Minibinder variants against a gamma-glutamylcyclotransferase family protein

The binder covered a patch of strands, loops and short helical segments on a gamma-glutamylcyclotransferase family protein from Gammaproteobacteria. Exposed hydrophobic side chains lay there among arginines, lysines and a few acidic groups.

Target sequence: MNKVFVFGTLKEGFPNFPTNKGKRFRRDFKTVAAFSLYLVGERYSPWIIPDAQRGKKILGQVFTVNDQVLHDMDRLERITQPDGYRRITTDVVCCESGEYFAAFLYTKLPEQLVDSSIRRKLCNEYTLEHSTLYRGR

Starting sequence of the 91-residue binder: GKKLIASNLVDTEPEDYDENGNPRQREFELLAKYDGVAYMVFFSAKDGKLTEDISPFEAPDPNAPVPPETMKQLKKVAKKGKKAVKKIAAQ

A model of the two together, with the target as the first chain:
């Protein structure tokens, strides 16, 4: 079983959770490495970008998925396409227990961000208040 | 050809506030791309003082010096950003 860290609309209680085929693993997690978090474009889509210098540890959730679900997520996130996401492996820490796990995370690249309309830069969390701005398809 | 692409200026949501609900520091950034590399032009406003930093966002070697022509282009965008930040921070 694979672990996927989600920080945005796929989180439990958020707009795209109904499409999330994973099973929630524990409660809340933070990234161990630093990332920057943005709302981008006309849809106010949440993007996460690796950023060791000015990023923060991002609060999110972890879901367990089998290989078929992971493959489907890669396809939906268009990881083989220039305009898609990049799947990386990163360490995450359980906020309650302090335990570390490796998890997949879908990121954008800085170059993609420069070419976009940046609506906001967030601190360390995509909140329910932020999700009210999200424009679904 | 080489061309400068720049994002809009973005205000970072503050994480630290004083007892009156005012941010202790305001942070701003814009992103630029020149010759295949992305850069961050970062501004911080605190206690009436404005600072500026220009650095690679995610470069092959983040410690490599910025090429002189690239820095010249980035400073044009930084000058515009700095003026906008000063107006916002003065309010």
């Amino acid at each position: 079983m694979n672990k996927v860290f989600v920080f945005g609309t796929l989180k439990e209680g958020f707009p795209n959770f109904p499409t999330n085929k994973g099973k929630r693993f524990r409660r809340d997690f933070k990234t161990v490495a630093a990332f920057s978090l943005y709302l981008v474009g006309e849809r106010y889509s949440p993007w996460i970008i690796p950023d060791a210098q000015r990023g923060k540890k991002i609060l999110g959730q972890v879901f367990t998925v089998n290989d078929q679900v992971l493959h489907d997520m890669d396809r939906l996130e268009r990881i083989t396409q220039p305009d898609g996401y990049r799947r990386i492996t990163t360490d995450v820490v359980c906020c309650e227990s302090g335990e570390y796990f490796a998890a997949f995370l879908y990121t954008k690249l800085p170059e993609q961000l420069v070419d976009s309309s940046i609506r906001r830069k967030l601190c360390n969390e995509y909140t329910l208040e932020h999700s009210t701005l999200y424009r679904g398809r | 050809g080489k061309k400068l692409i720049a994002s809009n200026l973005v205000d970072t949501e503050p994480e630290d506030y004083d007892e009156n609900g005012n941010p202790r520091q305001r942070e701003f950034e814009l992103l630029a791309k020149y010759d295949g590399v992305a850069y961050m032009v970062f501004f911080s406003a605190k206690d009436g003082k404005l600072t500026e930093d220009i650095s690679p966002f995610e470069a092959p070697d983040p410690n490599a010096p910025v090429p002189p022509e690239t820095m010249k282009q980035l400073k044009k965008v930084a000058k515009k950003g700095k003026k906008a930040v000063k107006k916002i921070a003065a309010q």

All structures, and all verdicts on whether a replacement strengthened, weakened or preserved binding, came from computation rather than measurement. Each design was built on and compared with the parent sequence, meaning the best one up to that point.

The first design made the replacement D11→E in a binder loop, where the aspartate only grazed target K121. Predicted affinity was higher, and this became the parent sequence. The longer glutamate also made only marginal contact with that lysine, so the contacts did not explain the gain.

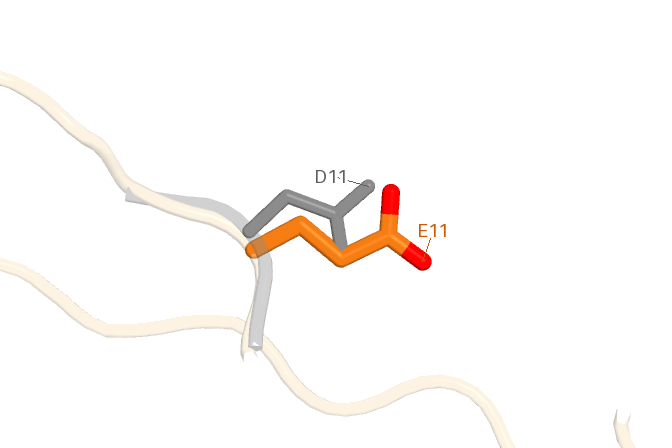
D11→E is shown with the old side chain gray and the new one orange, and no target residue (blue in close-ups) lies near enough to be drawn. Here and below, any dashes link polar atoms that lie close in one sampled model; the description keeps to bonds found in a majority of the models.

Design 2 combined A38→V and M40→R on the binder's second strand. The alanine had rested on target P110, while the methionine skimmed target Y38, D51 and R54. The pair raised predicted affinity, and both were carried forward. The valine reached target P110, E111 and V114. The arginine formed a salt bridge with target D51 and a hydrogen bond to target Y38, though it sat near the positive charges of target R54 and K121. Fuller packing or the new polar bonds may have outweighed losses elsewhere, including the salt bridge from binder K33 to target D115.

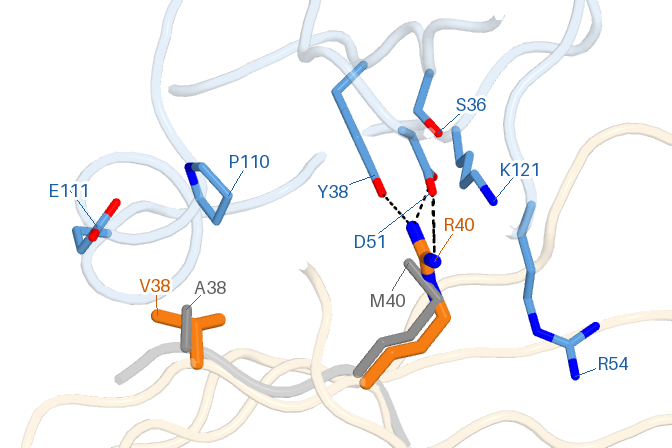
A38→V and M40→R are shown with target residues including Y38, D51, R54, P110 and E111.

In design 3, L30→I altered a first-strand residue with no lasting target contact. Predicted affinity was essentially unchanged, and the parent sequence stayed. The isoleucine likewise remained out of the interface, which probably explains the indifference.

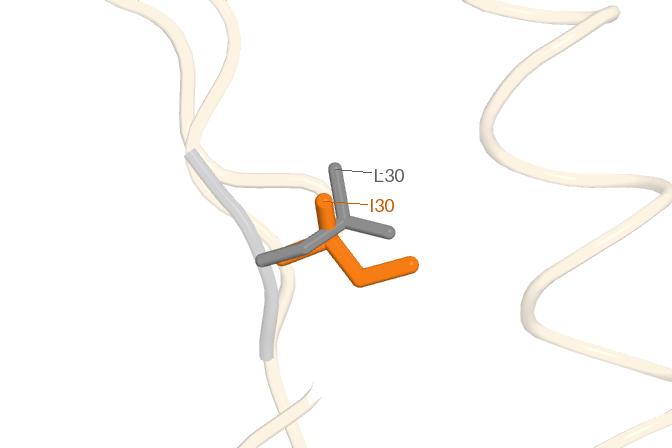
L30→I is shown with no target residue in range.

Design 4 carried V38→Y and F42→E on the second strand, where the valine had touched target P110, E111 and V114 and the phenylalanine had lain against target R54. Predicted affinity was lower, so neither was kept. The tyrosine retained the valine's partners and the glutamate gained a salt bridge to target R54. However, binder K33 left target V114, and binder R40 and P56 lost hydrogen bonds to target Y38 and Q53, respectively. The bulky tyrosine may have displaced its neighbors, although its effect was not isolated.

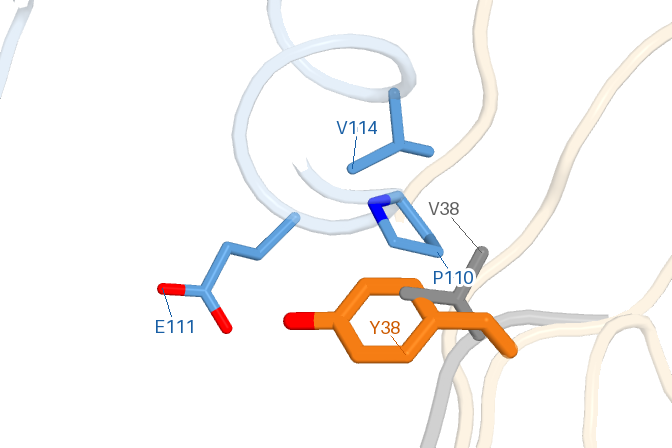
V38→Y is shown beside target P110, E111 and V114.

Design 5 replaced the same ring against target R54, this time with F42→L alone. It came out about level with the parent sequence and was set aside. Leucine also packed against the arginine, suggesting that this contact did not require an aromatic ring.

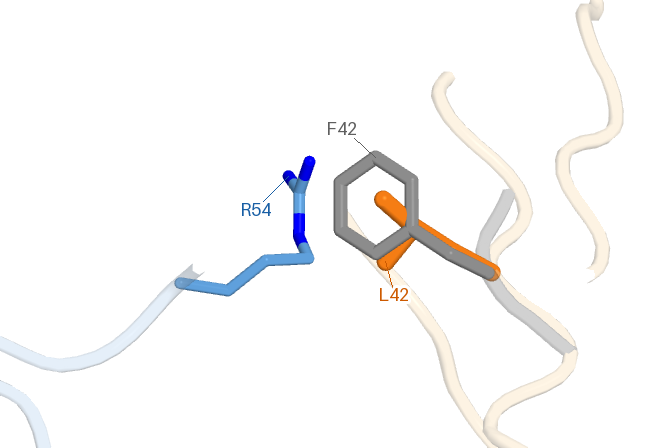
F42→L is shown next to target R54.

R40→M and F42→E made up design 6. Both old residues had leaned on target R54, and the binder's arginine had also bonded to target D51 and Y38. Predicted affinity hardly moved, and the parent sequence stood. Both new side chains packed against target R54, which lost its salt bridge with binder D53 but gained hydrogen bonds from binder S55 and the F57 backbone. These may have compensated, or the arginine at position 40 may have contributed less than its contacts suggested.

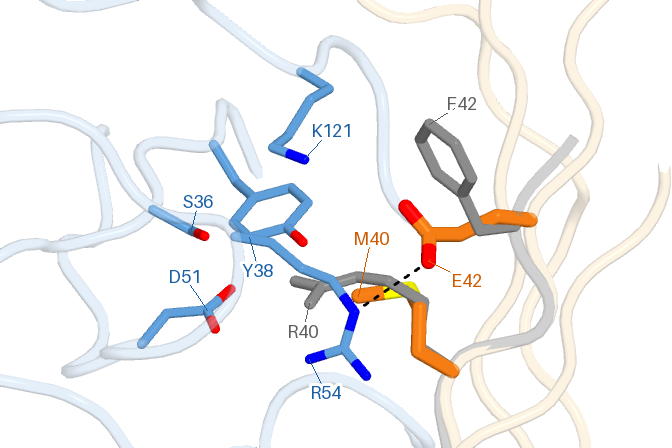
R40→M and F42→E are shown among target S36, Y38, D51, R54 and K121.

Design 7 changed two loop residues, N8→Y and F57→W. The asparagine had hydrogen-bonded to the backbone of target I118, and the phenylalanine had nestled against target I49, D51 and P110. With predicted affinity about the same, neither was adopted. The tryptophan added contacts with target Y38 and L113 and a hydrogen bond to the target P50 backbone, whereas the new tyrosine found no stable partner. A gain and a loss may have cancelled, or both may have been small.

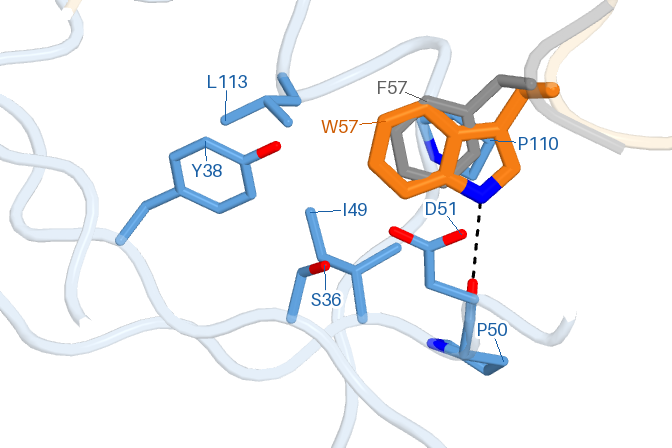
F57→W is shown with target residues including Y38, I49, P50, D51, P110 and L113.

Design 8 paired the loop replacements A6→V and T12→I. The alanine had brushed target V114, and the threonine had rested on target K121. No appreciable change in affinity was predicted, and the parent sequence remained. The valine made no steady contact, while the isoleucine stayed on the lysine, plausibly doing the same job as the similarly branched threonine.

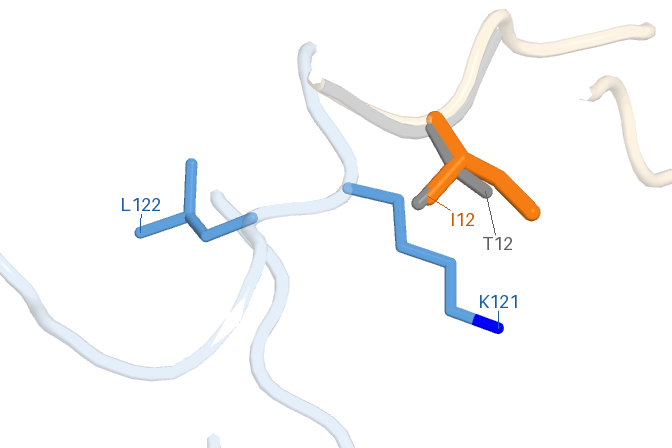
T12→I is shown near target K121 and L122.

In design 9, D53→T replaced a third-strand aspartate that formed a salt bridge with target R54, and A89→L altered a helix residue outside the interface. Predicted affinity rose, and both entered the parent sequence. The threonine scarcely reached target R54, and the leucine stayed clear of the target. Binder R40 exchanged its hydrogen bond to target Y38 for one to target Q53, which also bonded to the backbone of binder A59. Resettling around that glutamine may have helped, but neither replacement was tested alone.

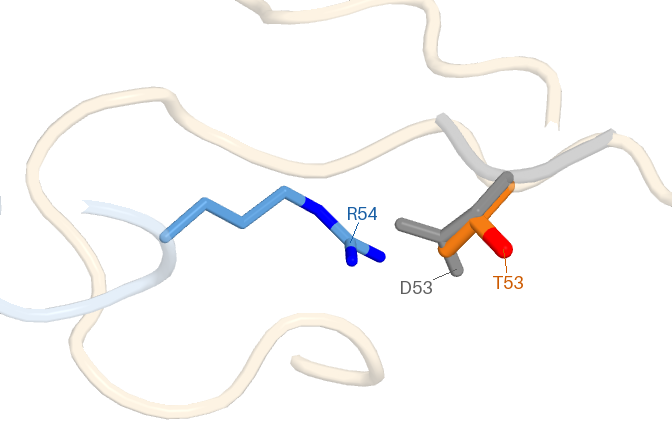
D53→T is shown beside target R54.

Design 10 made A84→L and I88→A at two helix positions with no persistent target contact. Predicted affinity held steady, and they were not retained. The new residues were just as uninvolved in the interface, which is the likely reason.

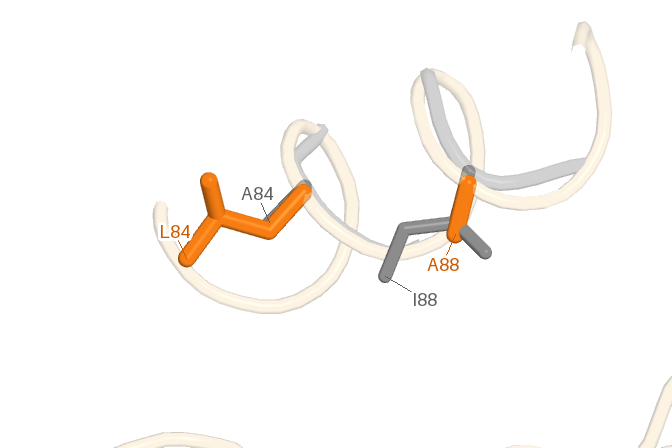
A84→L and I88→A are shown with no target residue close enough to draw.

Design 11 brought V38→L and F42→Y to the second strand. In this parent sequence the valine touched target P110 and E111, and the phenylalanine touched target R54. The prediction was for similar affinity, so nothing was carried forward. The leucine lay against target P110 and V114 and the tyrosine against target R54, apparently providing equivalent packing.

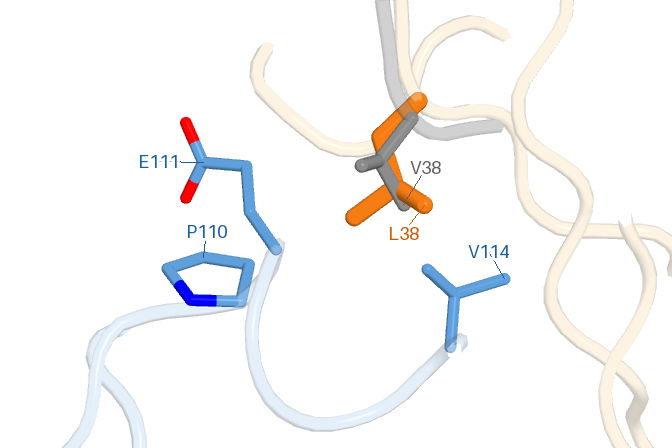
V38→L is shown with target P110, E111 and V114.

In design 12, F42→A removed the ring lying on target R54, and P60→E replaced a loop proline at the fringe of target A52 and Q53. Predicted affinity stayed close to that of the parent sequence, which was kept. The alanine hardly reached the arginine, while the glutamate settled against target A52. Either the ring was worth little or the new contact offset its loss.

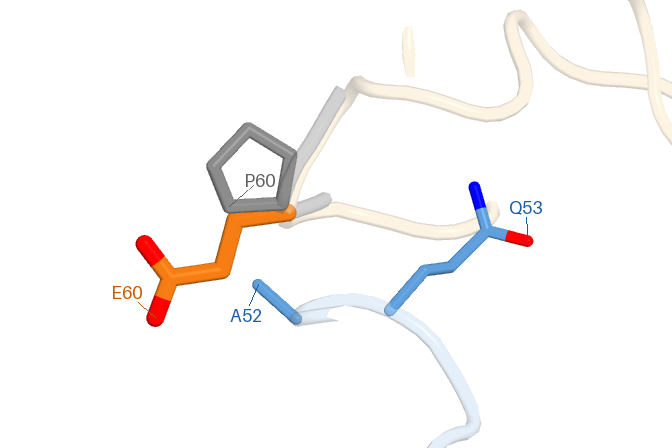
P60→E is shown next to target A52 and Q53.

Design 13 combined E13→N and E15→L in a binder loop. The first glutamate had formed a salt bridge with target R120, a backbone hydrogen bond with target K121 and a hydrogen bond to target H130, and had packed against target L122. The second had paired with target K56 and touched target C123. Predicted affinity fell, and the design was dropped. Both new residues made only glancing contacts, and binder T12 lost its hydrogen bond to target K121. This basic patch probably favored long acidic side chains, though the share of each position was unresolved.

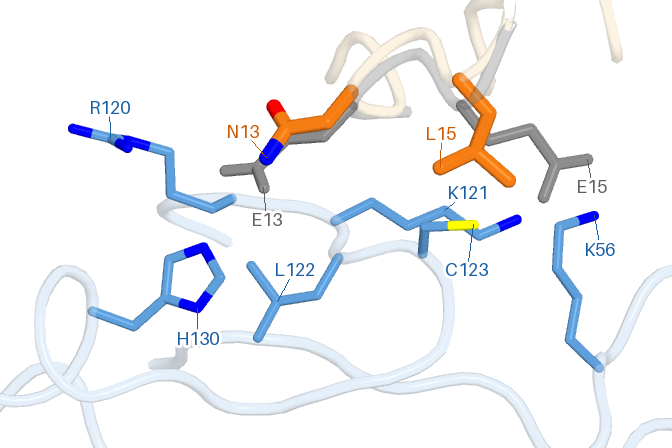
E13→N and E15→L are shown with target K56, R120, K121, L122, C123 and H130.

Design 14 introduced N8→L and T12→V, replacing loop residues that hydrogen-bonded to target I118 and K121, respectively. This left predicted affinity much as it was and the parent sequence in place. The leucine had no stable contact, and the valine kept only the packing on the lysine. Neither hydrogen bond appeared essential, although a new contact between binder V38 and target V114 may have compensated.

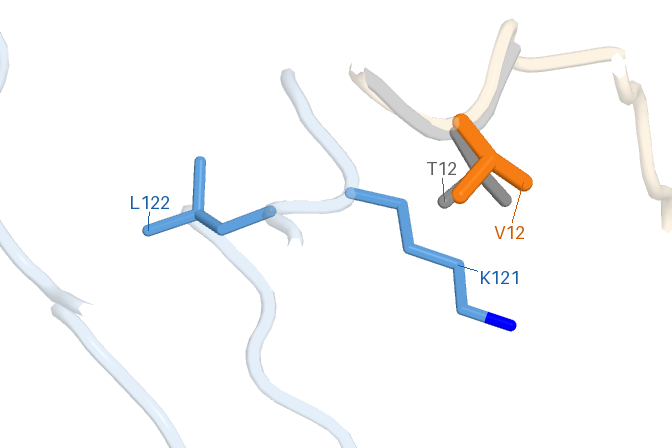
T12→V is shown beside target K121 and L122.

F57→Y, in design 15, added a hydroxyl to the loop ring seated on target I49, D51 and P110. Predicted affinity was comparable, and phenylalanine was retained. The tyrosine preserved that packing and hydrogen-bonded to target Y38 and D51. Those bonds may merely have repaid the cost of taking the hydroxyl out of water.

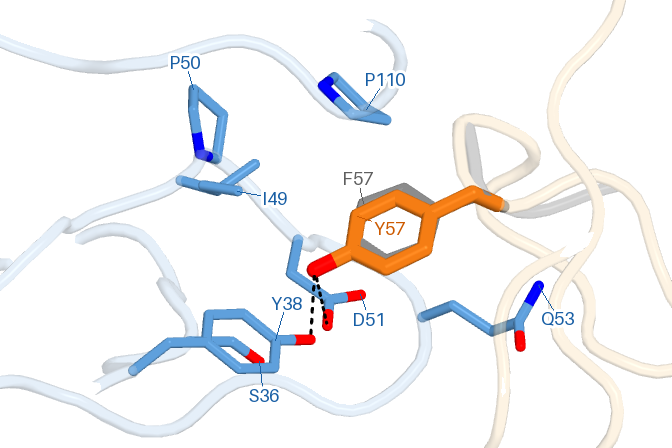
F57→Y is shown with target residues including Y38, I49, D51 and P110.

Design 16 made D61→T and P62→S in the same loop, where the aspartate had grazed target Q53 and the proline had packed against it. There was little difference in predicted affinity, and neither was kept. The serine maintained the packing, and the threonine's backbone bonded to the glutamine as binder R40 lost its own bond there, possibly an even trade.

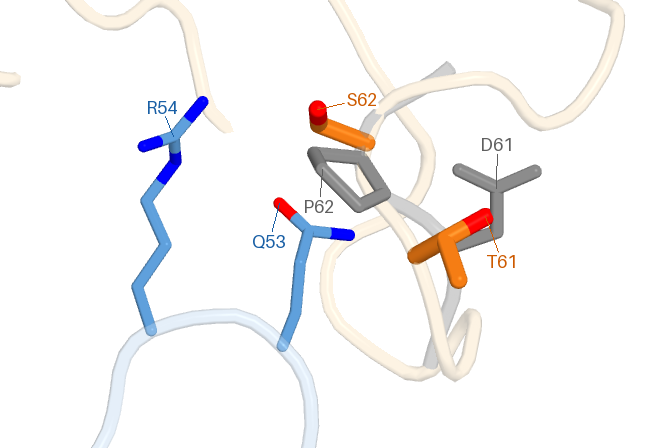
D61→T and P62→S are shown near target Q53 and R54.

Design 17 joined V38→A with F42→E, replacing the valine on target P110 and E111 and the ring on target R54. Its predicted affinity was lower than that of the parent sequence, which stayed. The alanine reached only target P110. The glutamate formed a salt bridge with target R54, while binder T12 and R40 lost hydrogen bonds to target K121 and Q53. Reduced packing at position 38 is a plausible cause, since F42→E had been tolerated in design 6, though there it accompanied a different residue at position 40.

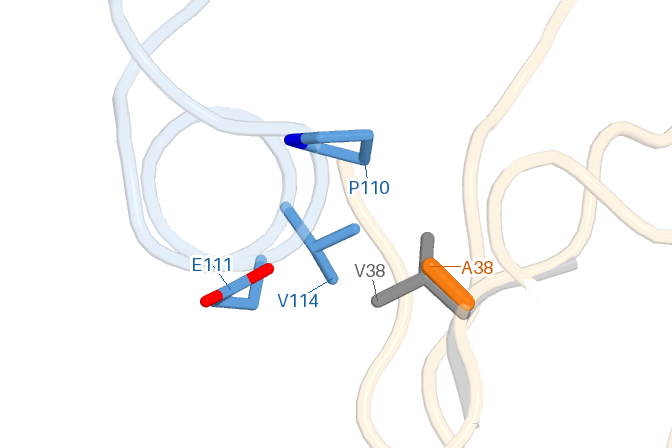
V38→A is shown with target P110, E111 and V114.

Design 18 carried the loop replacements I5→W and E58→T. The isoleucine had lightly touched target V114 and D115, and the glutamate had rested on target P110, near the like charge of target E111. Lower affinity was predicted, and both were discarded. The tryptophan spread over target L113, V114 and D115, and the threonine touched target E111, but binder L31 lost contact with target V114. The large ring may have disrupted existing packing, or the lost contact with target P110 may have mattered.

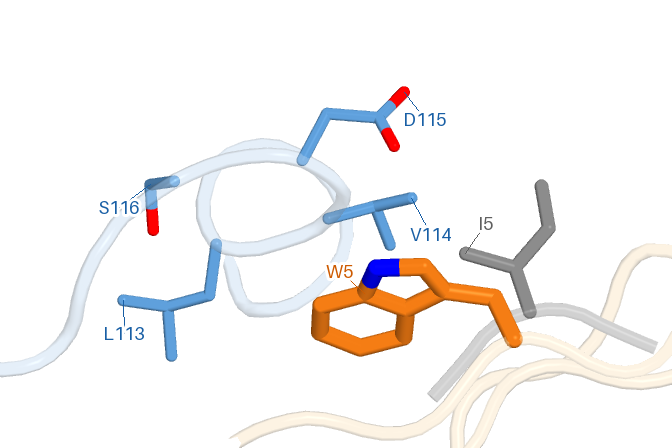
I5→W is shown beside target L113, V114, D115 and S116.

In design 19, I5→T accompanied A32→V on the first strand. Both old residues had skimmed target V114, and the isoleucine also target D115. Predicted affinity was about equal, leaving the parent sequence as it was. The new side chains were just as peripheral, which probably accounts for the result.

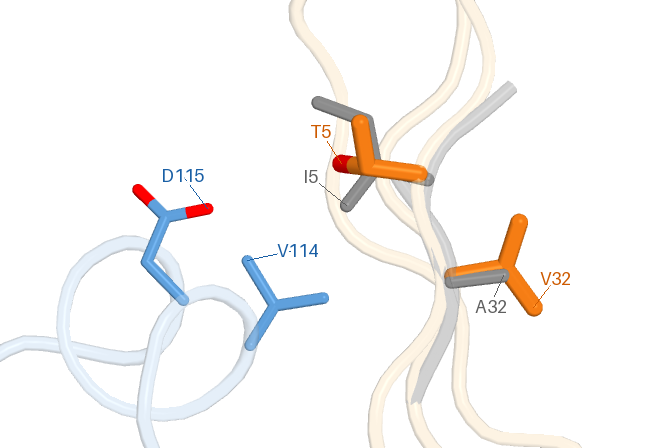
I5→T and A32→V are shown near target V114 and D115.

The best overall was design 9, which carried D11→E, A38→V, M40→R, D53→T and A89→L. Its predicted affinity was far higher than that of the starting sequence, and its interface was modelled with confidence.

Final sequence: GKKLIASNLVETEPEDYDENGNPRQREFELLAKYDGVVYRVFFSAKDGKLTETISPFEAPDPNAPVPPETMKQLKKVAKKGKKAVKKILAQ

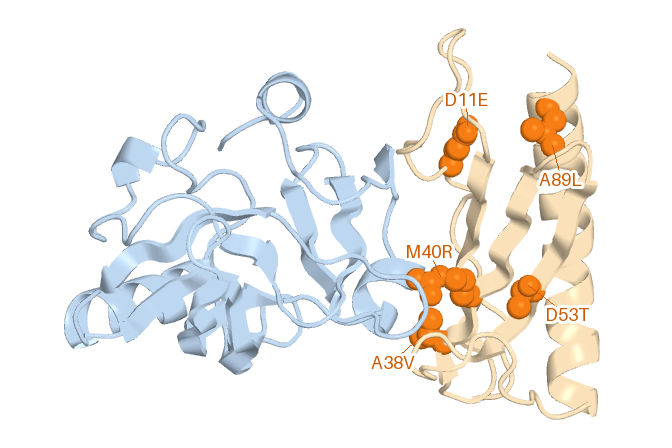
The whole final complex is shown with the target pale blue, the binder pale orange and the side chains that differ from the start as orange spheres.

Overall, the predictions favored glutamates at binder positions 13 and 15, facing target R120 and K56, and a medium-sized aliphatic residue such as valine or leucine at position 38, over target P110. An aromatic residue at position 57 covered target I49, D51 and P110, with no clear preference among the rings tried. Binder E29 paired with target K121, and binder L31 covered target L113 and V114, though neither was varied. Glutamate was favored over aspartate at position 11 for no evident structural reason. Arginine at 40, threonine at 53 and leucine at 89 belonged to the best design without proven individual contributions, while positions 8, 12 and 42 tolerated several side chains.

The predictions disfavored removing the acids at 13 and 15 together, combining glutamate at 42 with either alanine or tyrosine at 38, and pairing tryptophan at 5 with threonine at 58. An added hydrogen bond or salt bridge did not reliably raise predicted affinity, and it often came with the loss of another contact.